Scientist: The surface this nanobody covers is a patch of helices and adjoining loops on a DUF503 domain-containing protein from Bacillota. Numbering is sequential along each chain, with no antibody scheme.

Target: MIVYAECEYFIPTAHSLKEKRAVLQRMLTRTKQKYNVSIAEIDHQNTWQRVRLGIVTIASSREAADRELTNALHYLASNPQWEELNIWRDYV

Starting nanobody: QLQLVESGGGLVQAGGSMRLSCAASRNFDILWVGWHRQAPGKQRELVAKIFDDIIYYADSVKGRFTISRDNTKNTVYLQMNSLKVEDTAVYYCAAGVSGSSRSYWGQGTQVTVSS

Backbone model:
Amino acid sequence: MIVYAECEYFIPTAHSLKEKRAVLQRMLTRTKQKYNVSIAEIDHQNTWQRVRLGIVTIASSREAADRELTNALHYLASNPQWEELNIWRDYV
Amino acid sequence: QLQLVESGGGLVQAGGSMRLSCAASRNFDILWVGWHRQAPGKQRELVAKIFDDIIYYADSVKGRFTISRDNTKNTVYLQMNSLKVEDTAVYYCAAGVSGSSRSYWGQGTQVTVSS
């Protein structure tokens, strides 16, 4: 069973792509280390203060997949270096 | 269940100092811990937060407040120096743990700064 989400963030302190990428890469690496998910930036790659992530997980049941994704989304939302703009979730 | 208990609040004169403590009920794998405050008639605001190895402070308290953590005591502290009347609020400890999407909150401790 596969669960997918997209989320967008705003980084008010990023004044260059280098600063944005430092924040982003840290979060991508940490999220993959803590949760069983695949995650990548899917839009805004060249915008300093915007991030759009796609995140997906697979598990033996929808409930297990949904729980893992929800925990990963909570971790992402807890980062004080960015502000959540939108979350969209879907089931595949 | 993680339980958080704040202590250390009270009355203090402007320019004074105060240290808040937040004791956790057990040794969870903590993703983040922080202090929020809510003044009468205002929205709750984040004051300070430890997220992984990142320490965050709101601009209004930067340089005056220090958040720290003692892992041997499962306790988070907020050292508040150079207190202003505007710092008067109920202060809440909050935390998130690995394996949960829930935020855990203490009941709050009143801090009153008098001129």
């Amino acid at each position: 069973m596969i669960v997918y989400a997209e989320c967008e963030y705003f980084i008010p302190t990023a004044h260059s792509l280098k600063e944005k990428r430092a924040v982003l890469q840290r979060m991508l690496t940490r999220t993959k280390q803590k949760y069983n998910v695949s995650i990548a930036e899917i839009d805004h790659q060249n915008t300093w203060q915007r991030v759009r992530l796609g995140i997906v997980t697979i598990a033996s049941s929808r409930e297990a997949a949904d729980r893992e994704l929800t925990n990963a989304l909570h971790y992402l939302a807890s980062n004080p270096q960015w502000e959540e703009l939108n979350i969209w979730r879907d089931y595949v | 269940q993680l339980q958080l208990v704040e202590s250390g609040g009270g009355l203090v004169q402007a320019g004074g100092s105060m240290r808040l403590s937040c004791a956790a009920s057990r040794n969870f794998d903590i993703l983040w811990v922080g202090w929020h405050r809510q003044a009468p008639g205002k929205q709750r605001e984040l004051v300070a937060k430890i997220f992984d190895d990142i320490i965050y402070y709101a601009d209004s308290v930067k340089g005056r407040f220090t958040i720290s953590r003692d892992n041997t005591k499962n306790t988070v502290y907020l050292q508040m120096n150079s207190l202003k009347v505007e710092d008067t609020a109920v202060y809440y400890c909050a935390a998130g743990v690995s394996g949960s999407s829930r935020s855990y909150w203490g009941q709050g401790t009143q801090v009153t700064v008098s001129s």

Colleague: All the structures and binding effects here come from computation rather than measurement. The patch takes in target R26, M27, R30, K34 and Y35, and the stretch from T70 to Q81. Each step makes replacements in the parent sequence, meaning the best nanobody so far.

Scientist: Take L31F/K49N/F51L/I54T. Binder L31 rests on target K34 and Y75, K49 hydrogen-bonds to the target's S78 backbone, and I54 touches target Q81. F51, in CDR2, lies against target M27, Y75, S78, N79 and P80. What happens?

Colleague: The predicted effect is strongly negative, so the parent sequence stays. The variant cannot be placed reliably on the target, and no single replacement can be blamed.

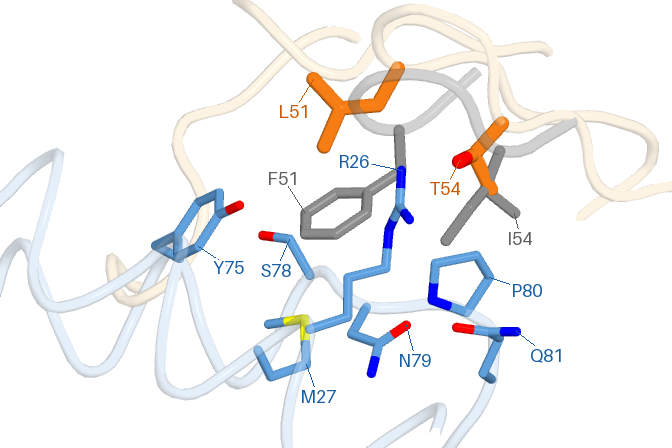
F51L/I54T overlaid on the parent's pose near target M27, Y75, P80 and Q81, with old side chains gray, new ones orange and target residues blue. Here and below, any dashes link polar atoms that lie close in one sampled model; the text counts only contacts that most of the models share.

Scientist: What about K49H/F51L, changing the lysine that bonds to target S78 and the ring beside it?

Colleague: The modelled interface deteriorates. Binder H49 keeps the backbone bond and touches target P80, but L51 no longer reaches target N79 or P80. Binder D52 also shifts its salt bridge from target R30 to K34. The leucine may fill the site less well, though either replacement could contribute.

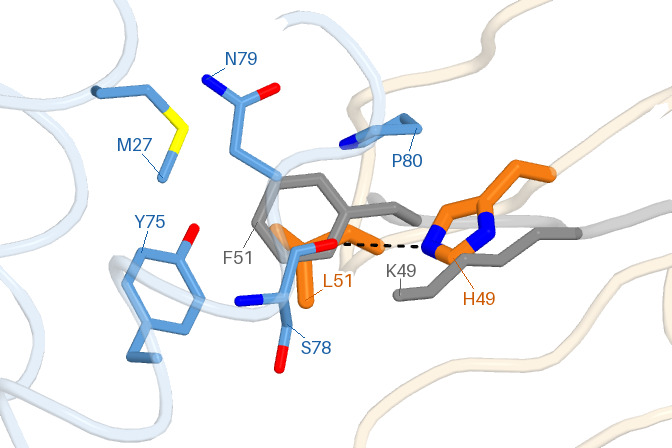
K49H/F51L beside target M27, Y75, S78, N79 and P80.

Scientist: And F51L alone, at that site between target M27, Y75 and P80?

Colleague: It is expected to reduce affinity. Leucine touches the same target residues as phenylalanine, but binder D52 stops packing against target Y75. A broad, flat ring probably fits here more closely than a branched chain.

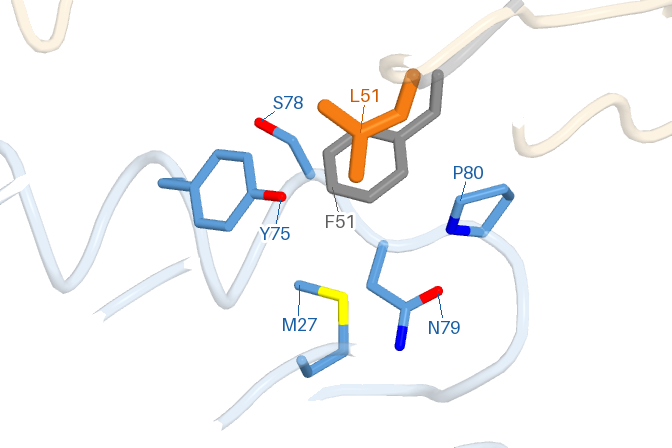
F51L among target M27, Y75, S78, N79 and P80.

Scientist: Next is F51I/D53E/S100T/S101A. Besides the ring, this changes D53, salt-bridged to target R26 and R30, and S100, which grazes target N71 and H74. S101 touches target T70 and H74, with backbone hydrogen bonds to N71 and H74.

Colleague: This is predicted to impair binding severely. No dependable pose emerges, so contacts cannot tell us which replacement matters.

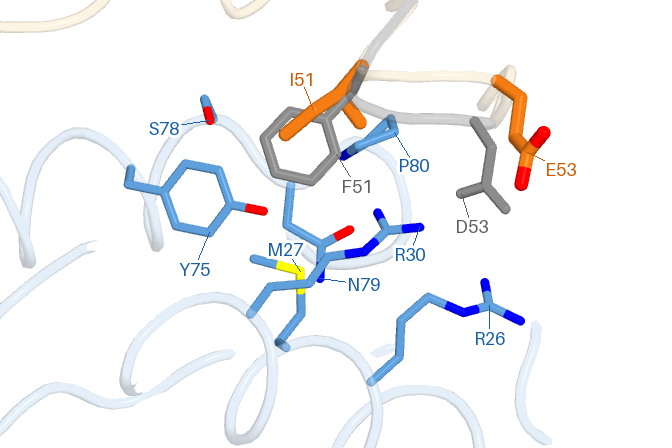
F51I/D53E with target R26, M27, R30, Y75 and P80.

Scientist: How does F51N/Y56F/G99E/R102L fare? Binder Y56 shares target P80 with F51, while G99 and R102 only brush target N71 and H74, respectively.

Colleague: The modelled interface deteriorates sharply, leaving the binder's position uncertain. A small polar asparagine may suit the ring's largely nonpolar site poorly, but its effect is not isolated.

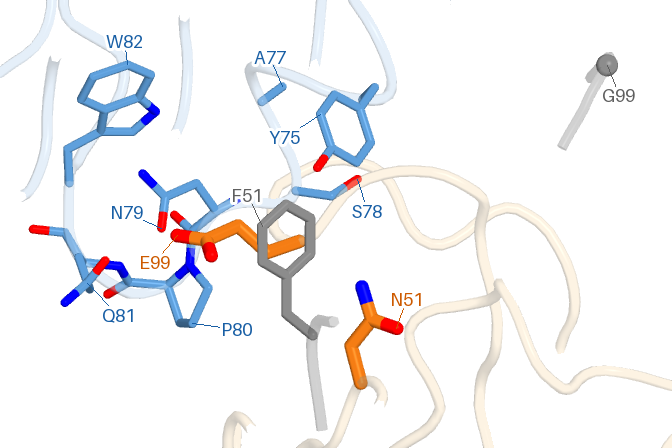
F51N/G99E superimposed on the parent's pose, near target Y75, S78, P80 and W82.

Scientist: Consider D52E/S98T/S100V/S101T. Binder D52 forms a salt bridge with target R30 and a hydrogen bond with Y75. In CDR3, S98 has no steady partner, S100 skims target N71 and H74, and S101 has its backbone bonds to them.

Colleague: The predicted effect is positive, and this becomes the parent sequence. Binder E52 pairs with both target R26 and R30 and keeps the Y75 bond. The new CDR3 residues make only glancing contact, and binder W32 loses a hydrogen bond to target S78. Glutamate's longer reach may suit this basic patch, although the replacements share the credit.

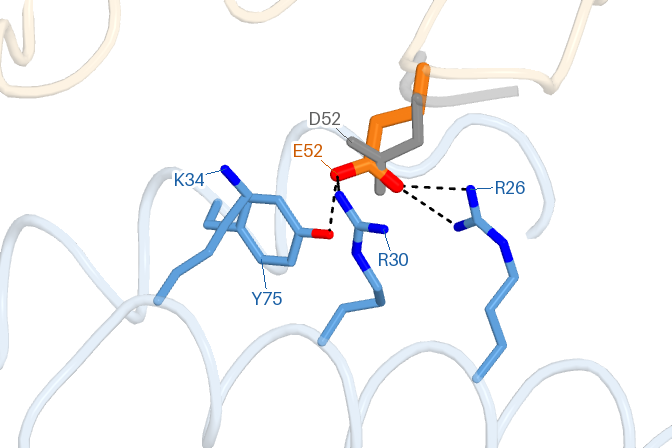
D52E facing target R26, R30, K34 and Y75.

Scientist: What does V33M do? That CDR1 valine has no consistent contact with the target.

Colleague: It is expected to enhance affinity and is carried forward. Methionine makes no steady contact either. Binder D53 regains a salt bridge to target R30, while both E52 and D53 lose theirs to target R26. The contacts do not explain the gain; perhaps packing within the nanobody adjusts its loops.

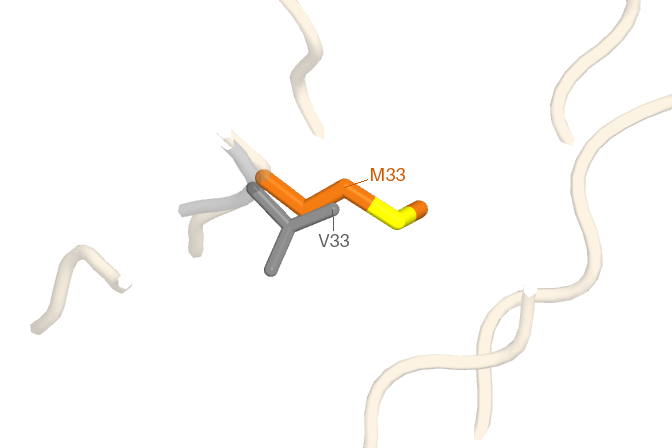
V33M, with no target residue close enough to draw.

Scientist: Now L31Y/E52Q/Y56F/T98N. In this parent sequence, L31 lies on target H74 and Y75, E52 engages target R30 and Y75, Y56 meets target P80, and T98 grazes target Y35 and N71.

Colleague: A large loss of affinity is expected, and there is no trustworthy pose to inspect. Neutral glutamine cannot form a salt bridge, which is one possible cause among several.

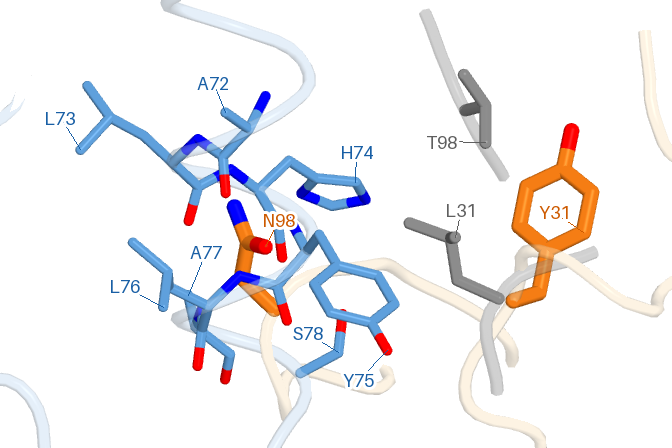
L31Y/T98N laid onto the parent's pose, beside target H74, Y75 and S78.

Scientist: What of F51Y/Y56W, where both original rings touch target P80?

Colleague: The predicted effect is again strongly negative, with no reliable placement. Both residues stay aromatic but grow, so crowding is plausible at either position.

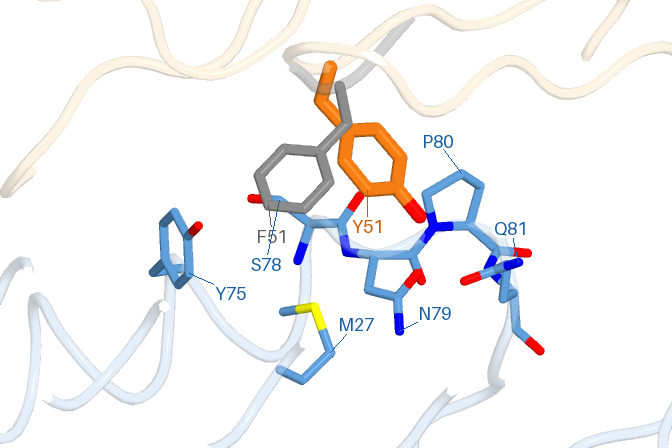
F51Y overlaid on the parent's pose, among target M27, Y75 and S78 to Q81.

Scientist: Then L31I/T98P, changing the leucine on target H74 and Y75 and the threonine near target Y35 and N71?

Colleague: The modelled interface deteriorates greatly. Binder I31 keeps target H74 but loses Y75, and P98 only skims target H74. Proline restricts the backbone and removes its amide hydrogen, so it may distort CDR3, but this step cannot separate that from the lost packing.

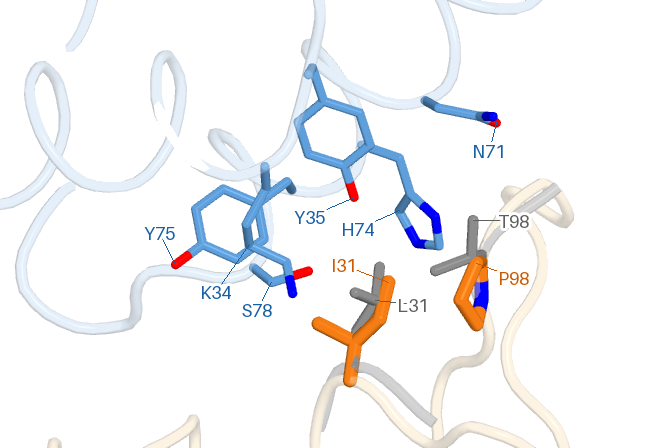
L31I/T98P near target Y35, N71, H74 and Y75.

Scientist: How about L31N/W32I/G96Y/T101I? Binder L31 and W32 cover target H74, Y75 and S78 between them. G96 has no steady contact, and T101 lightly touches target T70 and H74.

Colleague: It is predicted to impair binding greatly, and the pose is unresolved. Lost CDR1 packing or a bulky ring in place of glycine could be responsible.

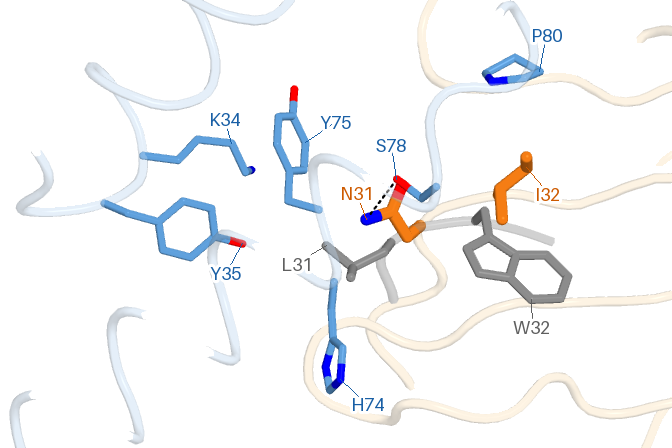
L31N/W32I with target K34, H74, Y75, S78 and P80.

Scientist: Take L31I/V100S/R102D/S103A. L31 rests on target H74 and Y75, and V100 now has a backbone hydrogen bond to that histidine. R102 and S103 have no regular target partners.

Colleague: The predicted effect is about neutral, so the parent sequence stays. Binder I31 and S100 preserve those contacts, and T98 gains a hydrogen bond to target Y35. Isoleucine can evidently be tolerated at 31, which casts more suspicion on proline in L31I/T98P.

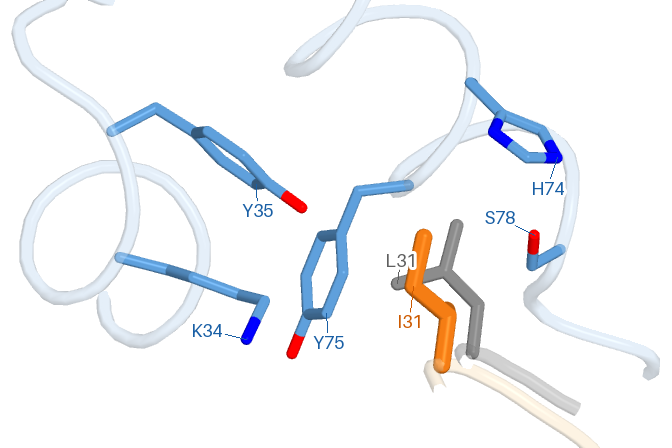
L31I beside target K34, Y35, H74, Y75 and S78.

Scientist: And G99S/R102D? The glycine just brushes target N71, and the arginine holds no steady contact.

Colleague: The modelled interface improves, and both replacements join the parent sequence. Binder S99 only grazes target N71 and H74, and D102 has no steady partner. However, binder T98 takes over from V100 in making a backbone hydrogen bond to target H74, and binder T101 bonds to that histidine too. CDR3 may settle into a more suitable shape, through either replacement or both.

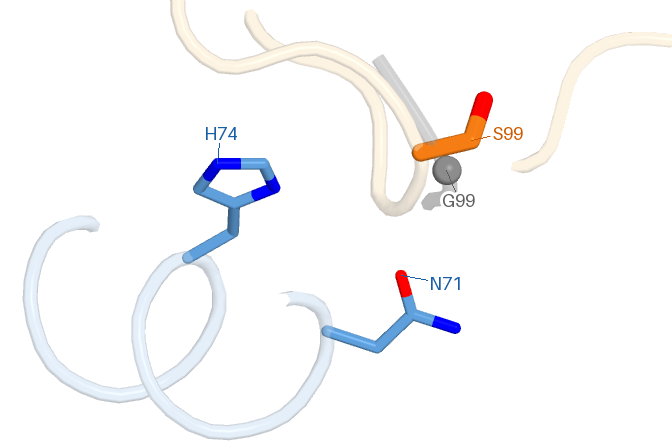
G99S near target N71 and H74.

Scientist: What follows from E52D/T98E/V100S/T101V? E52 currently pairs with target R30 and K34 and both bonds to and packs against target Y75. Binder T98 and T101 hydrogen-bond to target H74, which V100 skims.

Colleague: This is expected to reduce affinity sharply. Binder D52 keeps target R30 and the Y75 bond, but loses K34 and the Y75 packing. Binder E98 pairs with target K34 instead of holding H74, and V101 merely rests on the histidine. Backbone bonds to it from binder V97 and S100 apparently do not compensate. The shorter acid and rearranged CDR3 could both be costly.

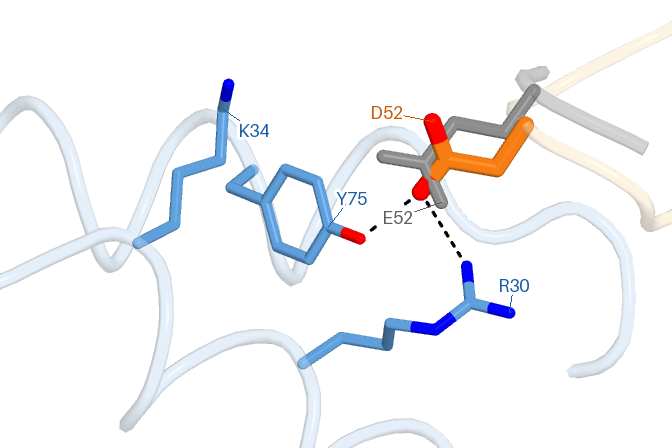
E52D facing target R30, K34 and Y75.

Scientist: What about V100T alone, where the valine makes only slight contact with target H74?

Colleague: The predicted effect is negative. Threonine's contact is just as slight, but neighbouring T101 trades its hydrogen bond to target H74 for simple packing. The added hydroxyl may disturb the loop's arrangement.

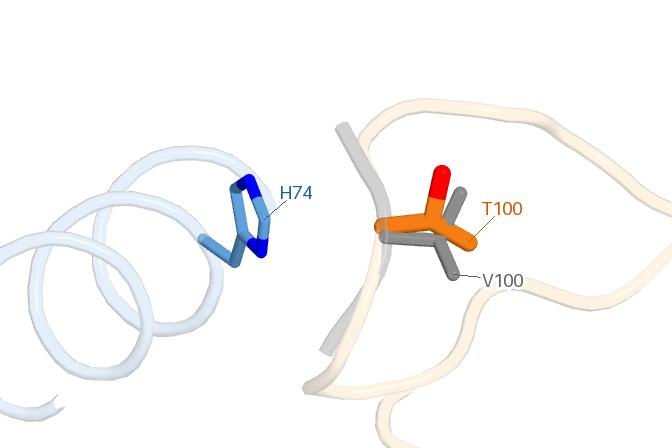
V100T beside target H74.

Scientist: Consider I54V/T101Q. Binder I54 sits against target P80 and Q81, and T101 hydrogen-bonds to target H74.

Colleague: That pair is predicted to impair binding. Valine keeps both partners, while glutamine touches the histidine without bonding to it. The missing bond is a likely cause, echoing V100T, although the smaller valine may contribute.

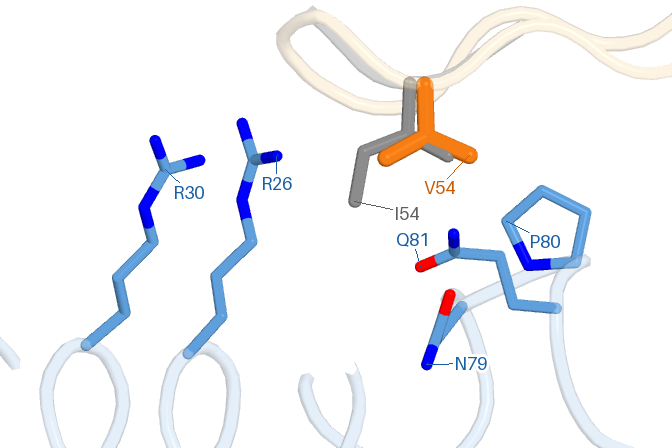
I54V near target R26, R30, P80 and Q81.

Scientist: What does F51Y do by itself, adding a hydroxyl to the ring between target M27, Y75 and P80?

Colleague: The modelled interface deteriorates drastically, and no convincing pose remains. Presumably the site lacks room or a bonding partner for the hydroxyl. This replacement alone could account for the F51Y/Y56W result.

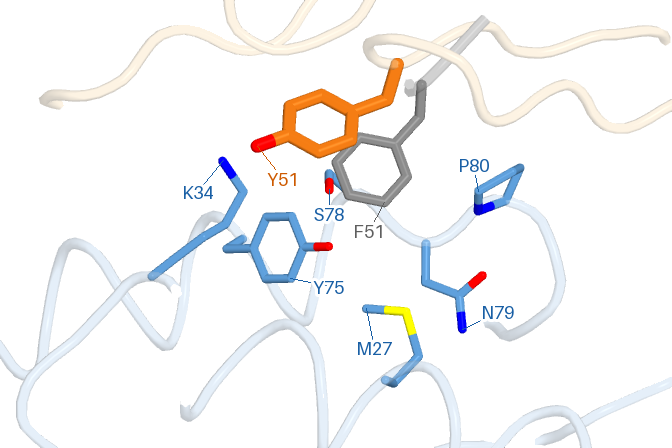
F51Y with target M27, Y75, S78, N79 and P80.

Scientist: And F51H/V100L, changing that same ring and the valine that grazes target H74?

Colleague: The predicted effect is strongly negative. Binder H51 hydrogen-bonds to target S78 but loses M27 and N79, and binder K49 loses its bond to the target's S78 backbone. L100 still only grazes target H74. A smaller, more polar ring probably fits poorly, though leucine's share is unknown.

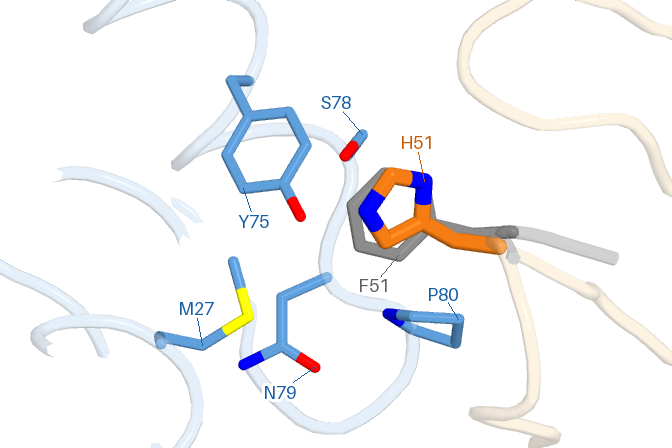
F51H among target M27, Y75, S78, N79 and P80.

Scientist: Which design comes out best overall?

Colleague: The one carrying V33M/D52E/S98T/G99S/S100V/S101T/R102D. It is predicted to bind far better than the starting nanobody, and its interface is modelled with confidence.

Final nanobody: QLQLVESGGGLVQAGGSMRLSCAASRNFDILWMGWHRQAPGKQRELVAKIFEDIIYYADSVKGRFTISRDNTKNTVYLQMNSLKVEDTAVYYCAAGVTSVTDSYWGQGTQVTVSS

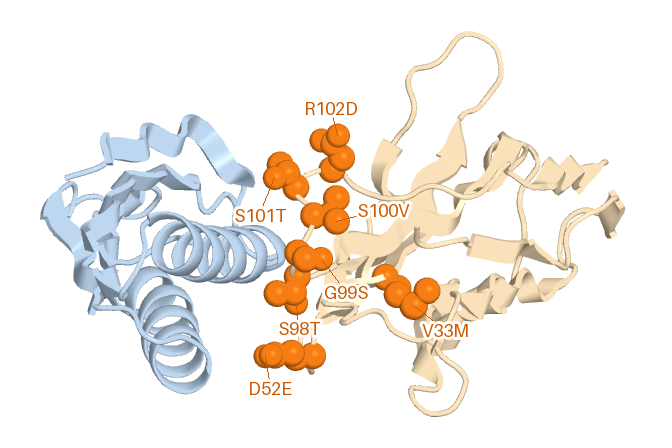
The whole final complex, with the target pale blue, the binder pale orange and side chains that differ from the start as orange spheres.

Scientist: So what does this target want from a binder?

Colleague: The predictions favor phenylalanine at binder position 51, against target M27, Y75 and S78 to P80. Around it, binder L31, W32, I54 and Y56 supply nonpolar packing, and K49 bonds to the target's S78 backbone, though none of these is varied alone.

They also favor acids facing the target's basic helix, with binder E52 reaching target R30 and K34 and binder D53 sharing R30. In CDR3, the preferred design has threonines at 98 and 101 hydrogen-bonded to target H74, the former through a backbone bond. Methionine at 33 is predicted to help indirectly.

The clearest things to avoid are leucine or tyrosine at 51, and every combination that replaces this phenylalanine also fares worse. Threonine at 100 is disfavored too. With less certainty, the predictions argue against shortening or neutralizing E52, placing proline at 98, or giving up the bond from binder T101 to target H74.